The binder covers a mostly helical surface on a phage terminase from Klebsiella. One helix presents a mix of charged, polar and hydrophobic side chains, and a second helix and a loop near the C terminus complete the site.

Target sequence: MLTPAQRHFQKVMAERRGISDERDAETRTAHEQILFRLHMHKSSLSQIQSRQAKAAVKASILPEFQGWIDGTIEGDSGRADPVITTLMVWAVDCSDYALALRIGRYVVKHGLRHAG

The binder is a nanobody, with this starting sequence: QVQLQESGGGLVQAGGSLRLSCAASERTSSIEFMGWFRQGPGKEREFAAAISASTGSTYYADSVKGRFTISRDNDKNTVYLQMNSLKPDDTAVYYCAAIAKRPGSEDDPLDTEFYWGQGTQVTVSS

In silico complex, binder last:
């Protein structure tokens, strides 16, 4: 579980990423760190057979990304981000429909793609 | 379709060093990360180290930080894991891993895949 300071840093970096140059080292590094965390969770999930067990794990993971989600949506840039679209799918998979709709409105507003 | 070939495993005394190598196939232009996972006896496979293809940033599990160093040879599409100050607890099968997008997946953000090598045994004796 991230500390409050770590969650705030995620939020600030996600928000700034939307308005920053793609060469901005600080926001690029922050996005890479979040993407890496996502990949590690994908690896752990791939070892789980049960759909119900995967959903429970996804539910336990989603709070780790709350700062990123908040910053991305509040920044409202629509910049392509595989992290935000993956998190929308995981929210659906674990029946967190309030979160899924919140992210979904952002995704639809900006015409972002997600895998079915 | 990424194929990974590990080498460099073996038997070493505690306190010793080994260097693992992993070469990726020539079909790997979309690699985002390369790295190493390990699986000790009776344990789940766990992350050890990784390097970003785009930034060169390195990532380490806490258990290996300060003792292991990952590096990459961009011309050969090869990563190396220098393992120093080895302990018996480092005994494991070490798997090279790559995270890569498939060609034609630009419209599908979930179309990344883990690719795994066959593993190389590292045994650290006391």

Residues are numbered sequentially along each chain, not by an antibody scheme. All structures here are modelled, and every effect on binding comes from a computed interface score rather than an experiment. Each candidate is made from the baseline, the best design so far, and compared with it.

## Candidate 1: Y59E

Y59E scores below the baseline. In CDR2, the binder's Tyr59 hydrogen-bonds to target Glu32 and packs against Gln33 and Phe36. Glutamate removes the ring and brings negative charge toward an acidic residue, which may explain why no reliable pose emerges.

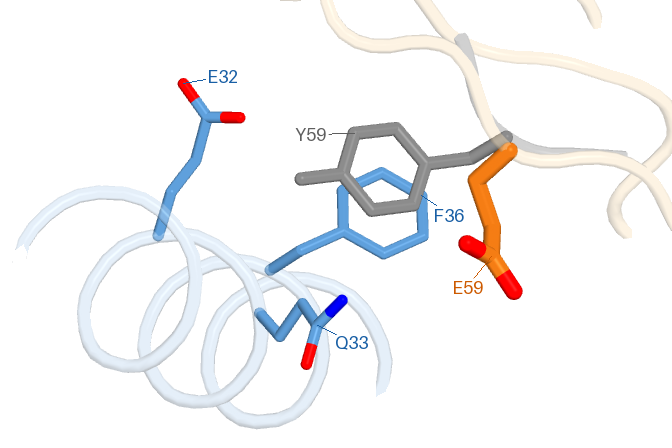
Y59E laid onto the baseline pose by target Glu32, Gln33 and Phe36, with the old side chain gray, the new one orange and target residues blue. Each close-up shows one of several predicted models, with close polar atoms joined by dashes; the text follows the consensus of the predictions, so the two can differ.

## Candidate 2: S52V, D107L, L110G

Together, S52V, D107L and L110G have a negative predicted effect. The binder's Ser52 (CDR2) hydrogen-bonds to target Glu32. In CDR3, Asp107 lies against target Arg113 and makes a backbone hydrogen bond with it, while Leu110 rests on target Thr86. The edits remove a hydroxyl, a charge and a hydrophobic side chain. The new pose is uncertain, and no single edit can be blamed.

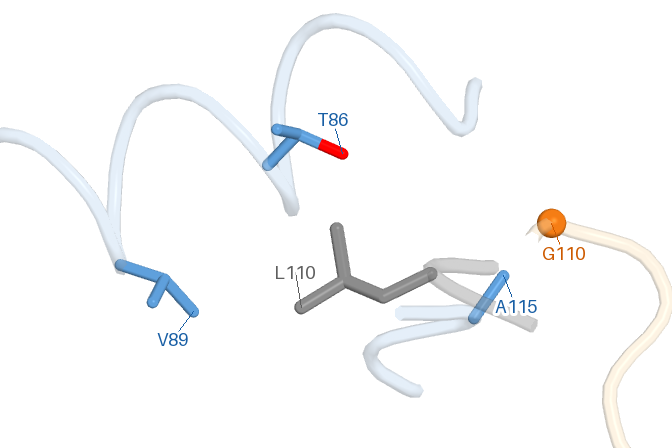
L110G with target Thr86, Val89 and Ala115.

## Candidate 3: Y59R

With Y59R, the nanobody is less likely to bind, by the model. Arginine could in principle pair with target Glu32, yet no convincing complex forms. Since both charges fare poorly, the tyrosine ring's fit against target Gln33 and Phe36 probably matters.

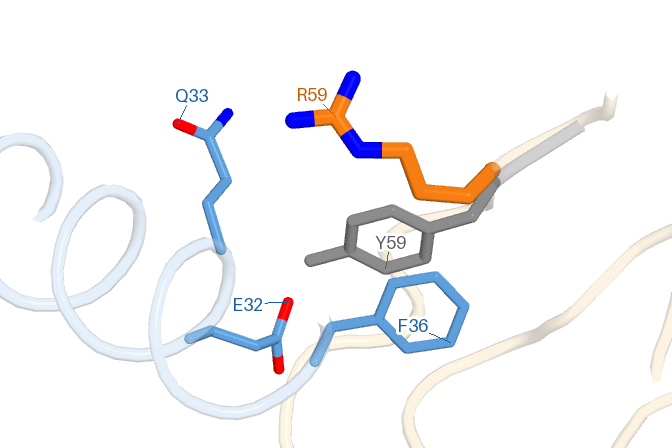
Y59R laid onto the baseline pose by target Glu32, Gln33 and Phe36.

## Candidate 4: S57R, Y59T, L110I

The combination S57R, Y59T and L110I is inferior by the score and has no dependable pose. The binder's Ser57, in CDR2, only grazes target Glu32, and isoleucine rebranches the side chain facing target Thr86. Losing the binder's Tyr59 ring is a plausible cause, though it is not isolated here.

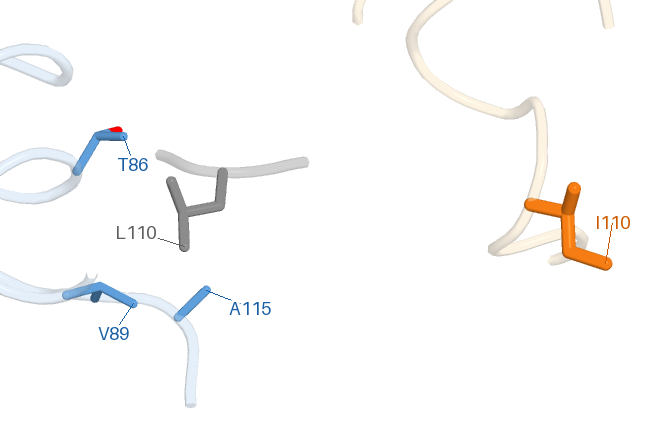
L110I laid onto the baseline pose by target Thr86, Val89 and Ala115.

## Candidate 5: E106V, D107Y, T112F

E106V, D107Y and T112F, all in CDR3, score below the baseline. The binder's Glu106 has no lasting target contact, but Asp107 meets target Arg113, and Thr112 touches target His39 and hydrogen-bonds to Lys42. Phenylalanine cannot make that side-chain bond, and the loop loses negative charge near basic target residues. Either could contribute, but the pose is too uncertain to tell.

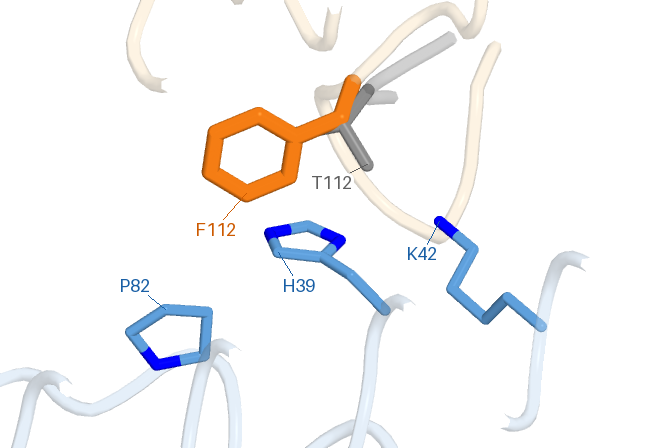
T112F laid onto the baseline pose by target His39, Lys42 and Pro82.

## Candidate 6: F33T

The predicted effect of F33T is negative. The binder's Phe33, in CDR1, spreads its ring across target Glu32, Phe36 and His39. Threonine is probably too small to span these turns of helix, and the model finds no settled placement.

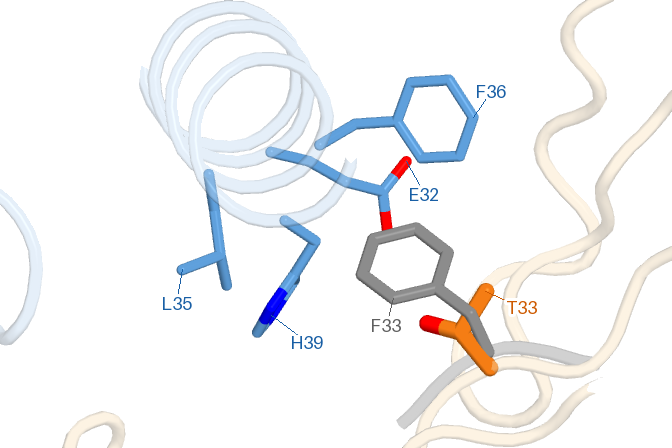
F33T laid onto the baseline pose by target Glu32, Leu35, Phe36 and His39.

## Candidate 7: S52N

S52N is inferior by the score, with no trustworthy pose. Asparagine can donate hydrogen bonds, but its longer side chain may not reproduce the serine's bond to target Glu32.

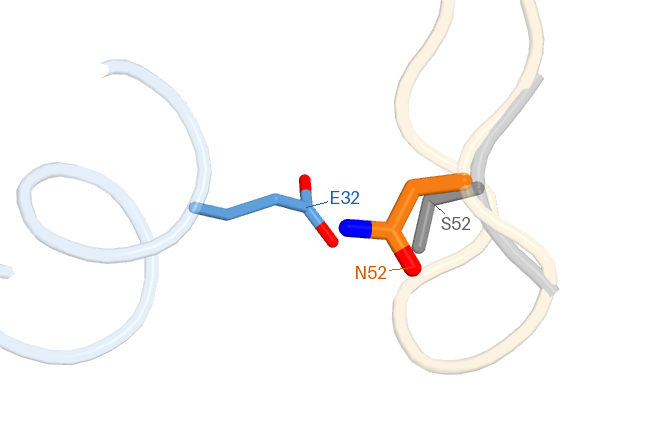
S52N laid onto the baseline pose by target Glu32.

## Candidate 8: I99N

I99N makes binding less likely, by the model. The binder's Ile99, in CDR3, leans on target His39. Asparagine is similar in size but polar, and burying an unpaired amide is costly. That is only an inference, as the new pose is unresolved.

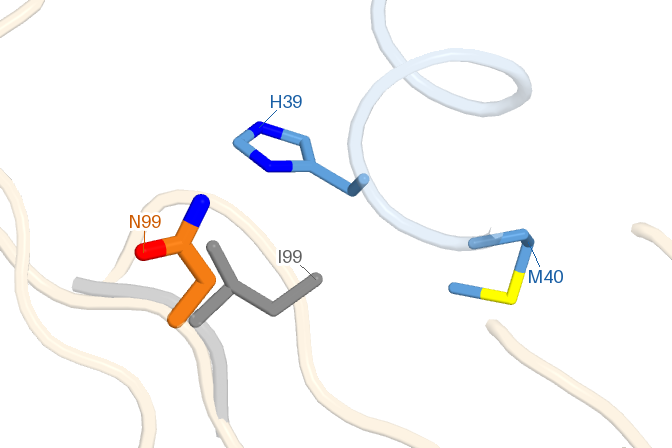
I99N laid onto the baseline pose by target His39 and Met40.

## Candidate 9: F33Y, Y59K, L110V

F33Y, Y59K and L110V together score below the baseline. They add a hydroxyl to the ring lying on the target helix, remove the tyrosine ring beside target Phe36, and shorten the side chain at target Thr86. No clear pose results. The outcome fits the other replacements of binder Tyr59, so it says little about F33Y or L110V alone.

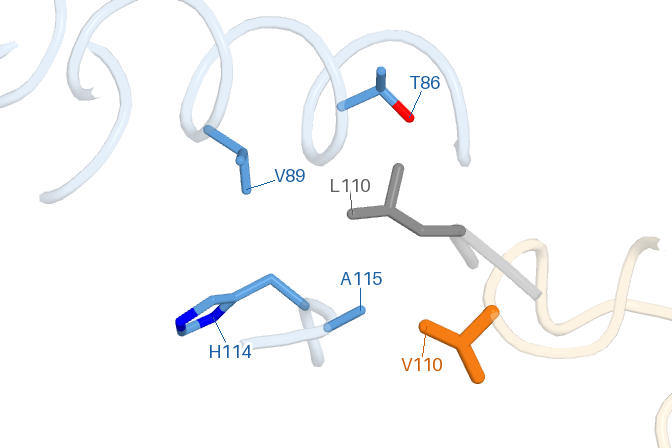
L110V laid onto the baseline pose by target Thr86, Val89, His114 and Ala115.

## Candidate 10: S52R

For S52R, the predicted effect is negative. Arginine offers a charge complementary to target Glu32, but the complex cannot be placed with confidence. Valine, asparagine and arginine are all larger than serine, suggesting that this spot suits a small hydrogen-bond donor.

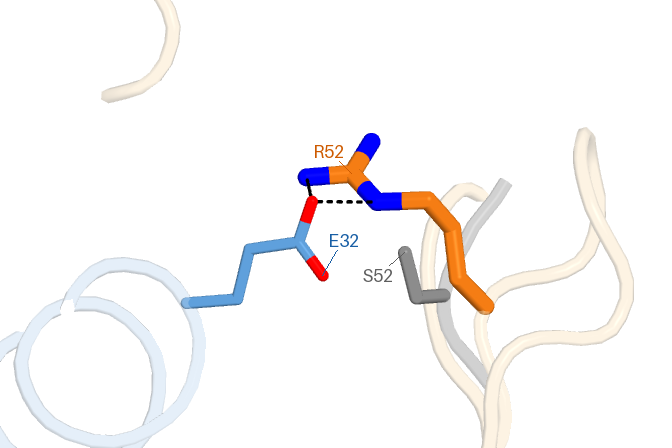
S52R with target Glu32.

## Candidate 11: L110M

L110M scores above the baseline. The binder's Leu110 rests on target Thr86, whereas methionine reaches target Pro82. Elsewhere, the binder's framework Phe37 gains contact with target Ser43, and its Thr112 stops packing against target His39. A flexible, unbranched side chain may let CDR3 settle more comfortably. L110M is carried forward.

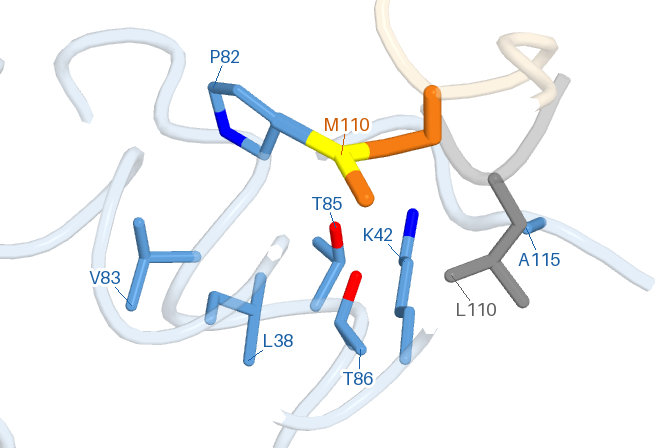
L110M amid target residues including Lys42, Pro82, Thr86 and Ala115.

## Candidate 12: A50F

A50F is far superior by the score. The binder's Ala50, in CDR2, offers only a methyl group to target Phe36. Phenylalanine meets the same partner with a whole ring, probably filling spare space and burying more hydrophobic surface. The binder's Phe33 also gains contact with target Leu35. This design becomes the baseline.

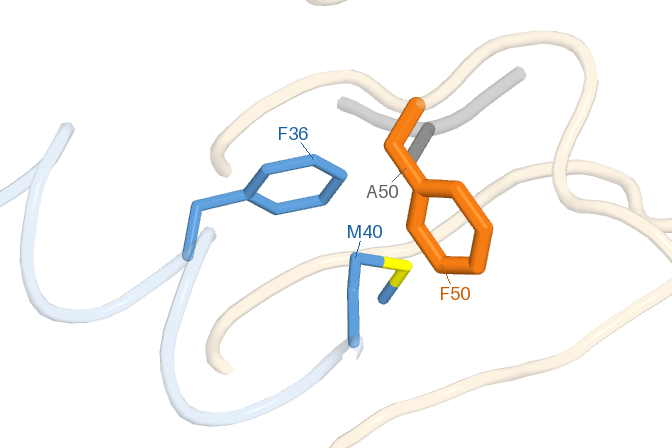
A50F with target Phe36 and Met40.

## Candidate 13: S57V

S57V scores about level with the baseline. The binder's Ser57 brushes target Thr29 and Glu32, and valine brushes only Glu32. Neither appears to contribute much, and the serine stays.

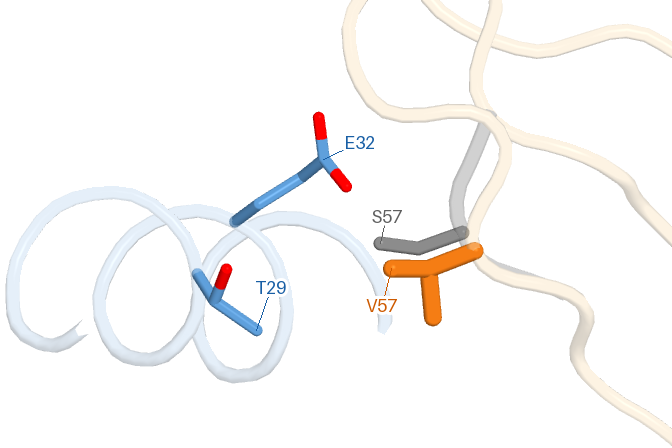
S57V with target Thr29 and Glu32.

## Candidate 14: F114L

By the model, F114L leaves the nanobody less likely to bind. The binder's Phe114, in CDR3, covers target His39, Met40 and Ser43, while leucine keeps only Ser43. Being hydrophobic seems insufficient without the ring's reach.

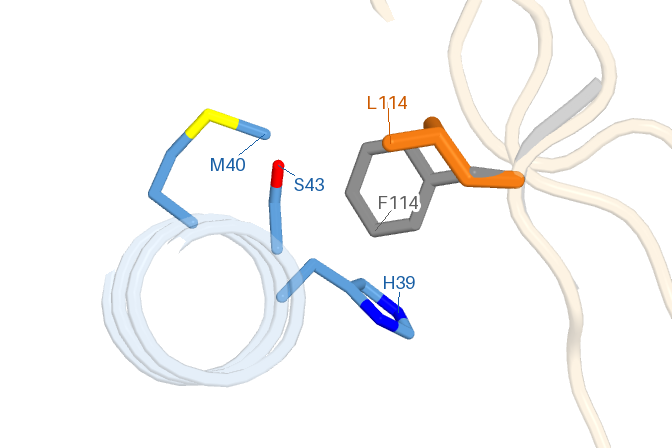
F114L with target His39, Met40 and Ser43.

## Candidate 15: S54D, S57M, D108Y

S54D, S57M and D108Y have a positive predicted effect. In CDR2, the binder's Asp54 trades the serine's hydrogen bond to target Glu32 for a salt bridge with Arg28, although it sits near Glu32's like charge. Binder Met57 packs against target Thr29, which serine only skimmed. In CDR3, Asp108 hardly reached target Ala115, whereas Tyr108 lies against Ala115 and Arg113 and hydrogen-bonds to the arginine. The gain cannot be assigned to one edit, and all three enter the baseline.

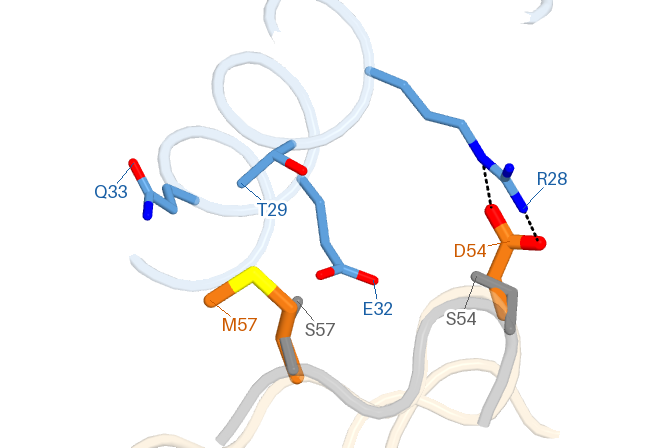
S54D and S57M with target Arg28, Thr29, Glu32 and Gln33.

## Candidate 16: F50L

F50L scores far below the baseline. Leucine still touches target Phe36 and Met40, as the binder's Phe50 now does. However, binder Tyr59 loses target Gln33, and binder Phe114 loses target Met40. A new backbone hydrogen bond between binder Arg45 and target Gln47 does not compensate, nor does easing the repulsion at binder Asp54. The ring may both fill space and position its neighbours.

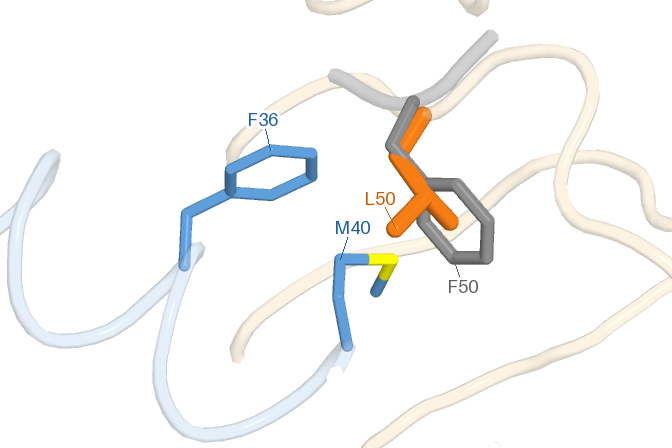
F50L with target Phe36 and Met40.

## Candidate 17: Y59G

Y59G is far inferior by the score. Glycine has no side chain to replace the tyrosine's hydrogen bond to target Glu32 or its packing against Glu32, Gln33 and Phe36. Even from this improved baseline, the model finds no reliable pose.

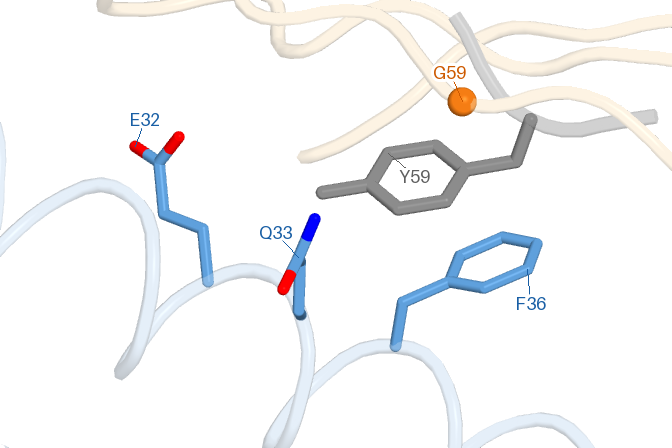
Y59G laid onto the baseline pose by target Glu32, Gln33 and Phe36.

## Candidate 18: Y108E

The predicted effect of Y108E is roughly neutral. Glutamate gives up the tyrosine's contacts with target Arg113 and Ala115 and only grazes Lys42 and His114. Meanwhile, binder Pro109 gains target Thr85 and Val89, and binder Thr112 regains target His39. These shifts in CDR3 may offset the loss. The baseline keeps its tyrosine.

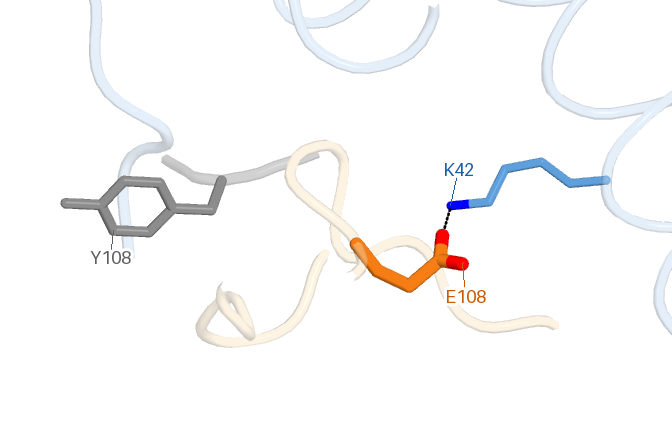
Y108E with target Lys42, the baseline binder laid onto the new pose.

## The resulting design

The best design is candidate 15, carrying A50F, S54D, S57M, D108Y and L110M. It scores far above the start, and its interface is predicted with confidence.

Final sequence: QVQLQESGGGLVQAGGSLRLSCAASERTSSIEFMGWFRQGPGKEREFAAFISADTGMTYYADSVKGRFTISRDNDKNTVYLQMNSLKPDDTAVYYCAAIAKRPGSEDYPMDTEFYWGQGTQVTVSS

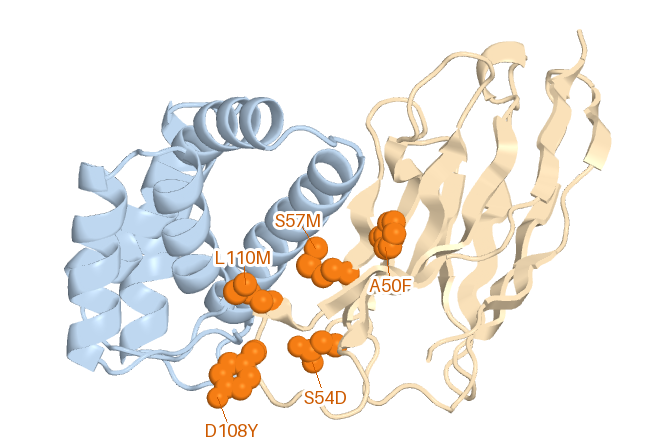
The whole final complex, with the target pale blue, the binder pale orange and side chains that differ from the start as orange spheres.

## What this target wants

The predictions favor aromatic cover over target Phe36, His39 and Met40. The binder's Phe33, Phe50, Tyr59 and Phe114 supply it, supported by Ile99 and by the framework's Phe37 and Phe47, which go untested. Target Glu32 takes hydrogen bonds from the binder's Ser52, Thr55 and Tyr59, with a small donor preferred at position 52.

Around this core, the predictions favor methionine at binder position 110, which ends up against target His114. Binder Asp54 beside target Arg28 and binder Met57 on target Thr29 are supported only as part of a group. Binder position 108 accepts tyrosine or glutamate about equally.

The model argues against shrinking the central rings, even to leucine, against enlarging binder Ser52, and against a polar amide at binder position 99. It also disfavors replacing binder Ser52 or Tyr59 with arginine, despite the acidic target residue next to them.